Side-chain variants of a minibinder against ribosome-binding factor A

The site on ribosome-binding factor A from Gammaproteobacteria poses a problem of mixed chemistry. A long helix presents aliphatic side chains among charged ones, while the neighbouring strands offer an aromatic ring, an acid and polar backbone groups. A binder has to cover the nonpolar surface without leaving buried polar groups unpaired.

Target sequence: MSKEFSRSERISEGIQKALSKLIIDNIRDPRIGMVSINYVEVSKDYAVAKVYVSFIDLLDSEAISSAVDALNGAASYLRKMLSSELALRSTPKLRFLVDKVGKRASQISDLIDQALAADAAVNGGASLKFDNDENKKR

The starting binder has 64 residues and forms two helices joined by a short loop: SERLELYRRMISSFEEGLKELEELRGEAERNYGALERYREYREQMGEDADKMMKILEKYMRENQ

Computed backbone of the complex, before any changes:
Amino acid sequence: MSKEFSRSERISEGIQKALSKLIIDNIRDPRIGMVSINYVEVSKDYAVAKVYVSFIDLLDSEAISSAVDALNGAASYLRKMLSSELALRSTPKLRFLVDKVGKRASQISDLIDQALAADAAVNGGASLKFDNDENKKR
Amino acid sequence: SERLELYRRMISSFEEGLKELEELRGEAERNYGALERYREYREQMGEDADKMMKILEKYMRENQ
């Protein structure tokens, strides 16, 4: 039980931390810019590591797609460096993916906030429509 | 109206989020690390659903 969670967390966390450093130090593709590695999912047979990323300075979906392509183009290079850094006999293949979950969570929260603000504006206006001049402040 | 358009976008984005949550649930069966992410996203979606329901219920009372 706690050993299994600790081992799983160690592997994913270890890959995340090592890759963050390796990308900063070794990848000079301007498309990648400011990448954040948000989480890593490792298949149960340890053959593939899905690396979910976001790009702080990119808003356009085409630019994000291009940056992910650049990362995947470097995947074999990064895998070799990861193997050396972690001294593993078998290092999973790397597959970089956009972190859609984080983006969706932010989008939903923003829309909810906008709806609450719009409702407050209408309710405030409705309150001010008391023709009995409650705002006279006698 | 602008309020109704915001509500429509809010509901649509939440529906897409539910699809993404189900996909993540499937990944959690196959990959280490996905279970924690699924639990976090499920919790966030539950909180957002509560807020959305309050907004919509208030609107429906106001408009019959």

All structures and outcomes here are computed predictions, and no binding has been measured. Each variant is made from, and compared with, the best design so far, called the parent.

The first variant carries S13->A + Y41->F. In the parent, binder S13 on the first helix hydrogen-bonds to target R104 and Q107, and binder Y41 on the second lies against target V101 and A105. Judged against the parent, the pair confers improved predicted binding, and both mutations are carried forward. A13 rests on target Q107, and F41 adds target R104 to the ring's contacts. Alanine's preference for helices may contribute, but this comparison does not separate the mutations.

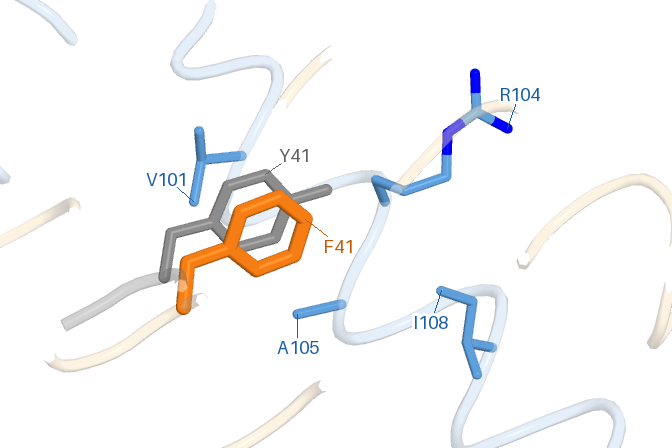
Binder Y41->F beside target V101, R104, A105 and I108, with the old side chain gray, the new one orange and target residues blue. Throughout, dashed lines are the polar contacts of just the one model drawn; the text goes by what most predictions agree on, which may be fewer bonds.

L6->I + E27->V alters both ends of the first helix, where L6 touches target Q114 and E27 sits near the like charge of target E41. The binder bearing both is predicted to engage the target more tightly, and it becomes the parent. I6 reaches target A115 as well as Q114, V27 lies against target Y39 and E41, and binder N31 gains a hydrogen bond to the backbone of target V40. Relief of the repulsion between acids plausibly lets the loop settle against the strand.

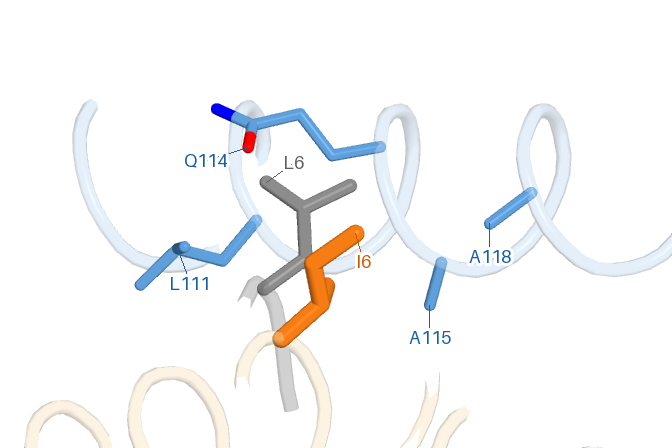
Binder L6->I among target L111, Q114, A115 and A118.

N31->S + I55->Y replaces that loop asparagine and a second-helix isoleucine that contacts target A115, L116, L128 and F130. The combination is a large predicted loss for binding. S31 only grazes target S12, V40 and E41, while Y55 hydrogen-bonds to the backbone of target A115 and trades L128 and F130 for D119. Serine may be too short to keep the loop's hydrogen bond, although the bulky tyrosine could also be costly.

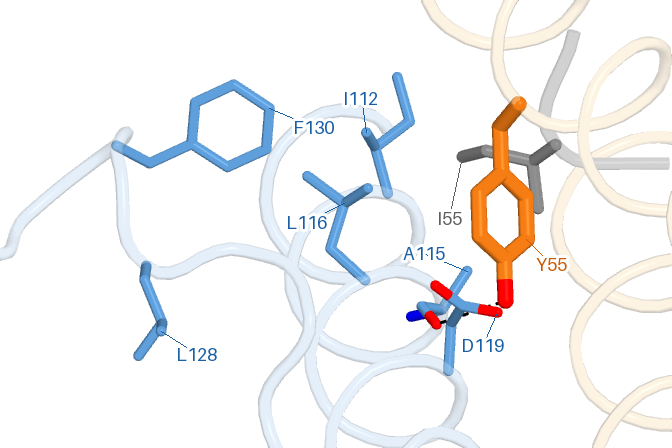
Binder I55->Y with target A115, L116, D119, L128 and F130.

In R9->N + L24->G, the first helix gives up an arginine lying on target L111 and a leucine lying on target Y39 and V101. Computed binding strength seems far lower than for the parent. The variant cannot be placed reliably, so its contacts are unknown. Both mutations remove nonpolar surface and tend to weaken helices, and either could be responsible.

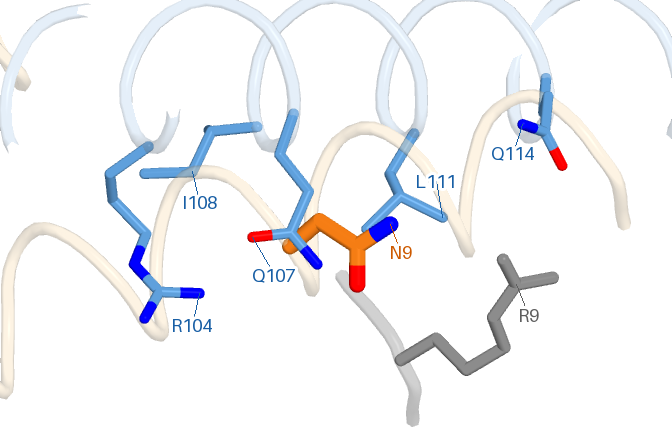
Binder R9->N, overlaid on the parent's pose, near target Q107, L111 and Q114.

N31->R changes only the loop residue that bonds to the backbone of target V40. Relative to the parent, it confers greatly diminished predicted binding. No dependable binding geometry emerges. A long, charged side chain probably cannot fit where the compact amide meets the strand.

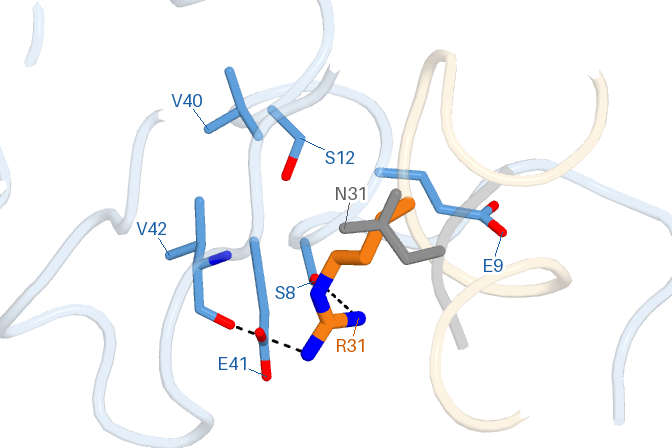
Binder N31->R near target E9, S12, V40 and E41.

L24->M + Q44->M puts methionine in place of the leucine on target Y39 and V101 and of a second-helix glutamine that only brushes target A105. This binder is expected to engage the target far less tightly than the parent does. Its position on the target is uncertain. Flexible methionine may fill the leucine's space poorly, but an effect at binder position 44 cannot be excluded.

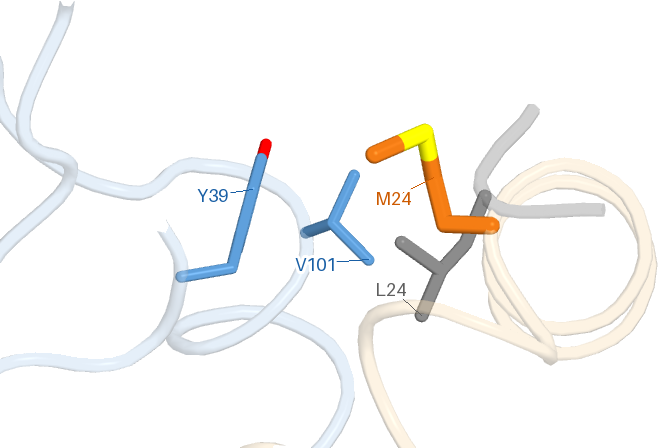
Binder L24->M with target Y39 and V101.

A13->H + L24->V enlarges the residue next to target Q107 and shortens the one against target Y39 and V101. In the model, the pair is a large loss for binding. H13 hydrogen-bonds to target R104 and touches Q107 and L111, whereas V24 keeps target V101 but no longer reaches Y39. The lost ring contact may outweigh the additions, or histidine may itself crowd the interface.

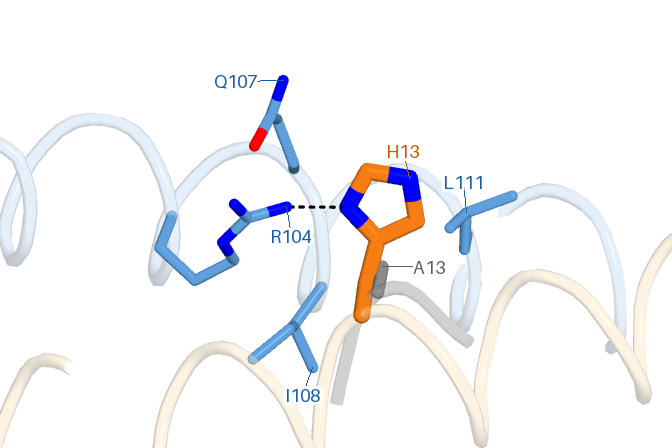
Binder A13->H facing target R104, Q107, I108 and L111.

N31->D exchanges the amide bonded to the backbone of target V40 for an acid of nearly the same shape. Predicted binding strength seems lower than for the parent. D31 hydrogen-bonds to target S12 instead. Size alone thus appears insufficient, perhaps because aspartate lacks the amide's hydrogen-bond donor and brings a negative charge near target E41.

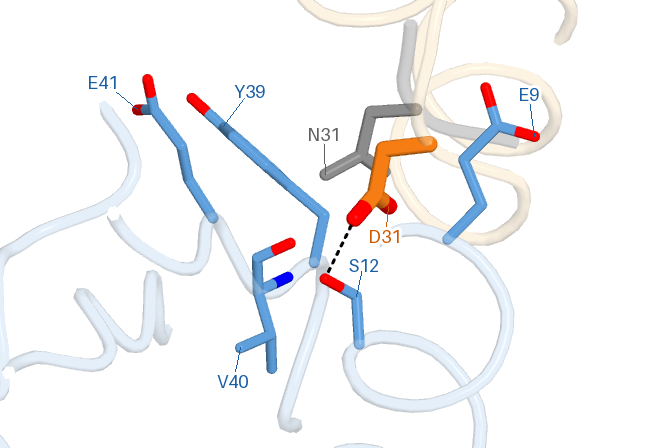
Binder N31->D beside target S12, V40 and E41.

I6->L restores the starting leucine where isoleucine touches target Q114 and A115. Judged against the parent, it confers essentially no change in predicted binding, and I6 stays. L6 retains only target Q114. This tolerance suggests that E27->V supplies most of the gain seen with L6->I + E27->V.

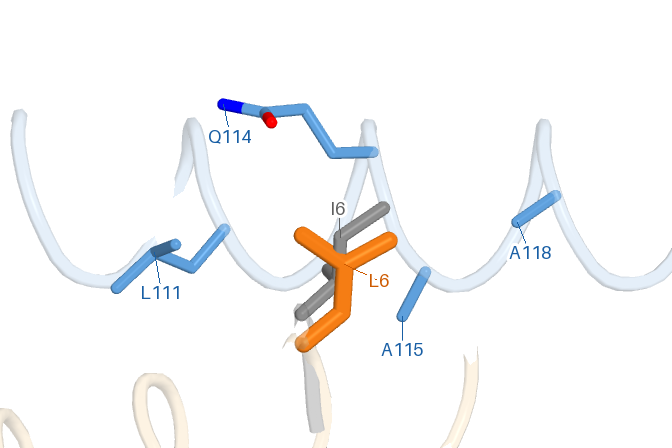
Binder I6->L among target L111, Q114, A115 and A118.

E43->P + K54->E falls in the second helix, where E43 has no persistent target contact and K54 touches target F130. The binder bearing both is predicted to engage the target about as tightly as the parent does, and neither is kept. Neither new residue holds a contact, so the one with target F130 appears dispensable. Proline usually disrupts helices, and the contacts do not explain its tolerance here.

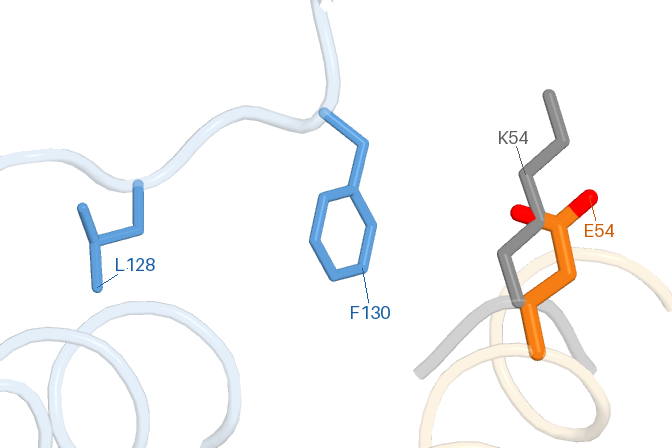
Binder K54->E near target L128 and F130.

R3->M + N31->K replaces a first-helix arginine that forms a salt bridge with target D119 and touches A118 and V122, along with the asparagine bonded to target V40. The pair is a large computed loss for binding. The complex has no well-defined arrangement. Lysine may fit the loop as poorly as arginine does, and the cost of removing the salt bridge is unresolved.

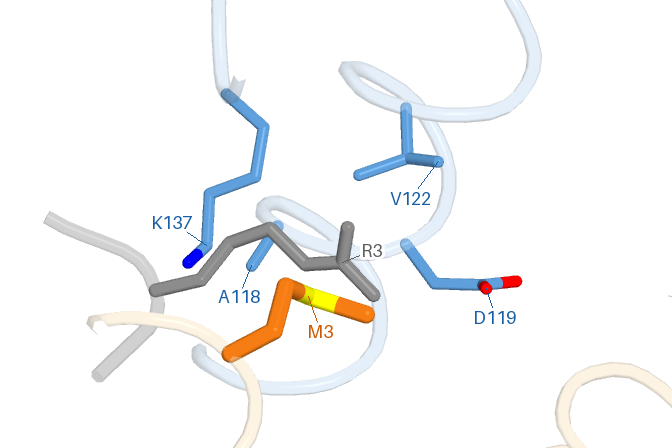
Binder R3->M with target A118, D119, V122 and K137.

E16->D + K58->Y shortens a first-helix acid lying against target R104 and puts a ring where a second-helix lysine touches target L128. Modelled binding strength seems level with the parent, which is retained. D16 forms a salt bridge with target R104, and Y58 still meets target L128. The new ion pair may add little because binder E20 already pairs with that arginine.

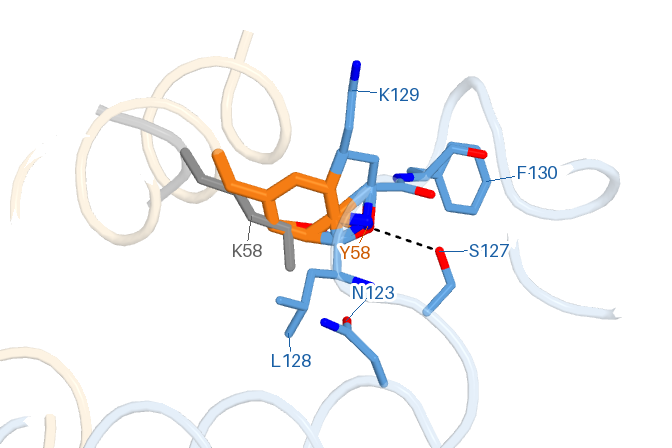
Binder K58->Y near target N123, L128 and F130.

M10->F + G17->Q adds bulk to the first helix, where M10 contacts target L111 and I112 and G17 scarcely reaches target R104. Compared with the parent, the pair confers diminished predicted binding. F10 adds target I108, and Q17 hydrogen-bonds to the backbone of target V101. However, binder Y7, F14 and E20 lose their packing against target A115, I108 and R104, respectively, suggesting that the added bulk displaces well-seated neighbours.

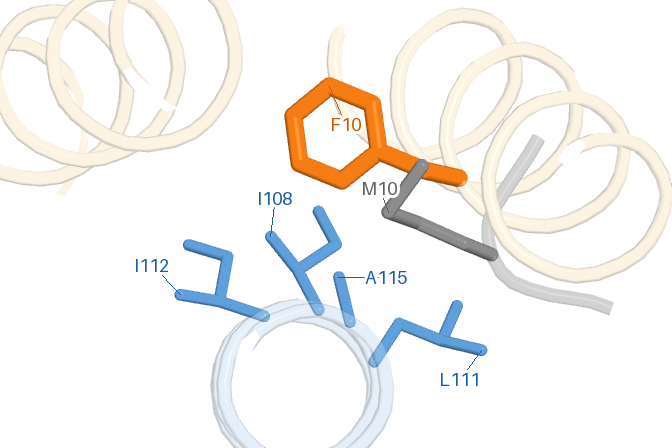
Binder M10->F against target I108, L111, I112 and A115.

L24->Y places an aromatic ring where leucine meets target Y39 and V101. This binder is predicted to engage the target far less tightly than the parent does. Y24 touches the same residues and binder R30 gains a salt bridge with target E41, but binder R37 loses contact with target Y39 and V101. The space probably suits leucine's size, with the larger ring intruding on the second helix's share of it.

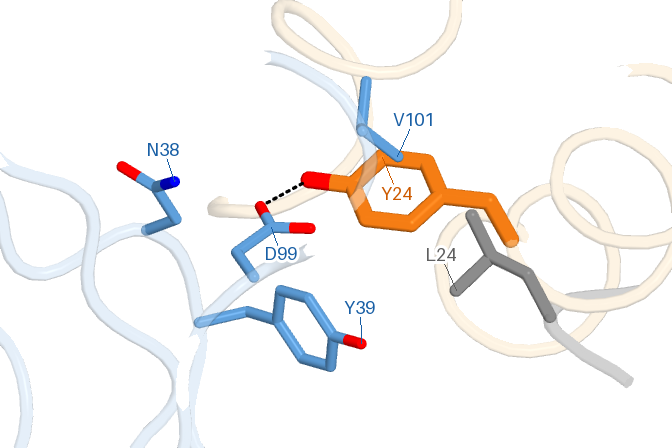
Binder L24->Y beside target N38, Y39, D99 and V101.

V27->I + R61->K makes conservative changes to the valine on target Y39 and E41 and to a second-helix arginine with no lasting target contact. The pair is binding-neutral in the prediction and is not carried forward. I27 keeps valine's partners and K61 remains free of the target, so binder position 27 appears to accept either branched side chain.

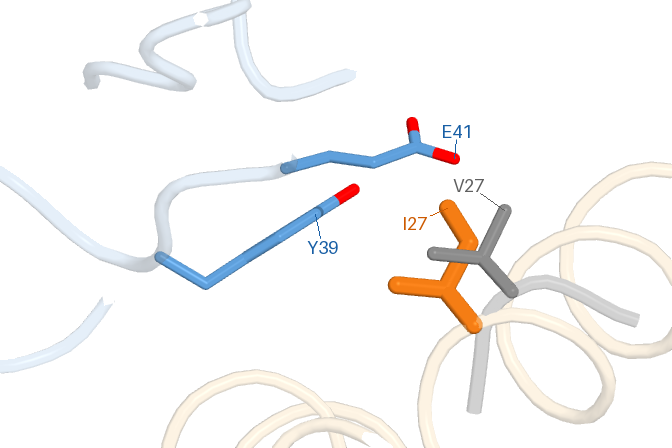
Binder V27->I with target Y39 and E41.

N31->V puts a nonpolar side chain at the loop position that bonds to the backbone of target V40. Predicted binding strength seems far lower than for the parent. No trustworthy placement results. Valine's side chain cannot hydrogen-bond, and its branching may also disfavour the turn between the helices.

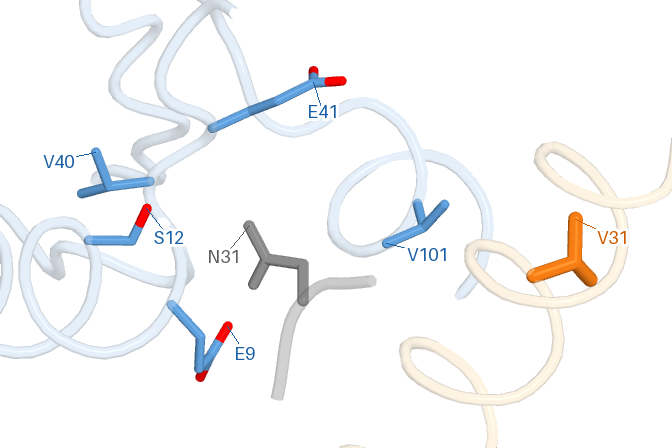
Binder N31->V, overlaid on the parent's pose, near target S12, V40 and E41.

F41->Y returns a hydroxyl to the ring that contacts target V101, R104 and A105. Judged against the parent, it confers improved predicted binding and is carried forward. Y41 hydrogen-bonds to target D99 and lies against V101 and G102. Binder R37 gives up its salt bridge with target D99 and bonds to N38, while binder R30 pairs with target E41 and binder Q44 bonds to target S109. This rearranged polar network probably accounts for the gain. The result also points to S13->A as the useful part of the first variant, although the surrounding sequence now differs.

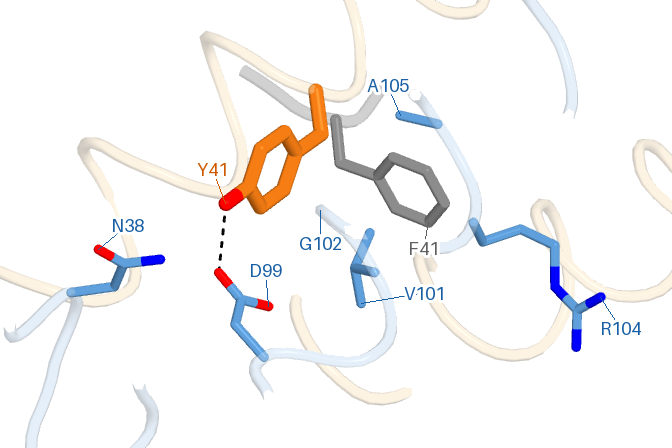
Binder F41->Y among target N38, D99, V101 and G102.

E20->Q + N31->Y neutralises a first-helix acid that touches target K100 and pairs with R104, and replaces the asparagine bonded to target V40. The binder bearing both is expected to engage the target far less tightly than the parent does. Its binding geometry is unresolved. The result fits the other mutations of binder N31, though the missing charge may contribute.

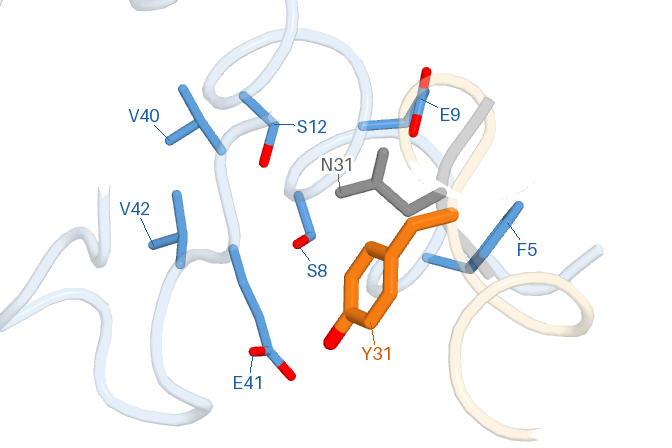
Binder N31->Y, overlaid on the parent's pose, near target E9, S12, V40 and E41.

The best design overall is the F41->Y variant, which differs from the start by L6->I + S13->A + E27->V. Its predicted binding is far better than that of the start, and its interface is modelled with confidence.

Final sequence: SERLEIYRRMISAFEEGLKELEELRGVAERNYGALERYREYREQMGEDADKMMKILEKYMRENQ

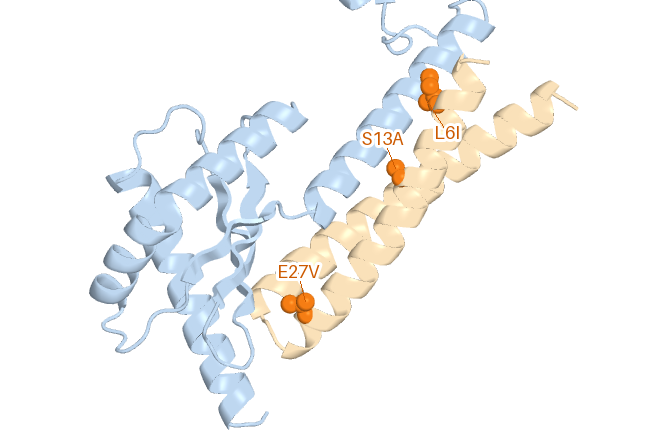
The final complex, with the target pale blue, the binder pale orange and side chains that differ from the start as orange spheres.

The predictions favour a binder that covers the target's long helix with nonpolar groups and meets its strand with a closely fitted loop. Binder M10, F14, M52 and I55 cover target I108, L111, I112, A115 and L116. Around them, binder R3, E20, E23 and R30 pair with the opposite charges of target D119, R104, K100 and E41, respectively, although no variant tests any of these binder residues alone.

The clearest preferences in the binder are asparagine at 31, bonded to the backbone of target V40; leucine at 24, against target Y39 and V101; and tyrosine over phenylalanine at 41, bonded to target D99. Less directly, the predictions favour valine or isoleucine at 27 and alanine at 13, while positions 6, 16, 43, 54, 58 and 61 tolerate the mutations tried. They disfavour replacing binder N31 or L24, placing an acid beside target E41, and enlarging binder positions 10 and 17 together, even where the larger side chains make new contacts.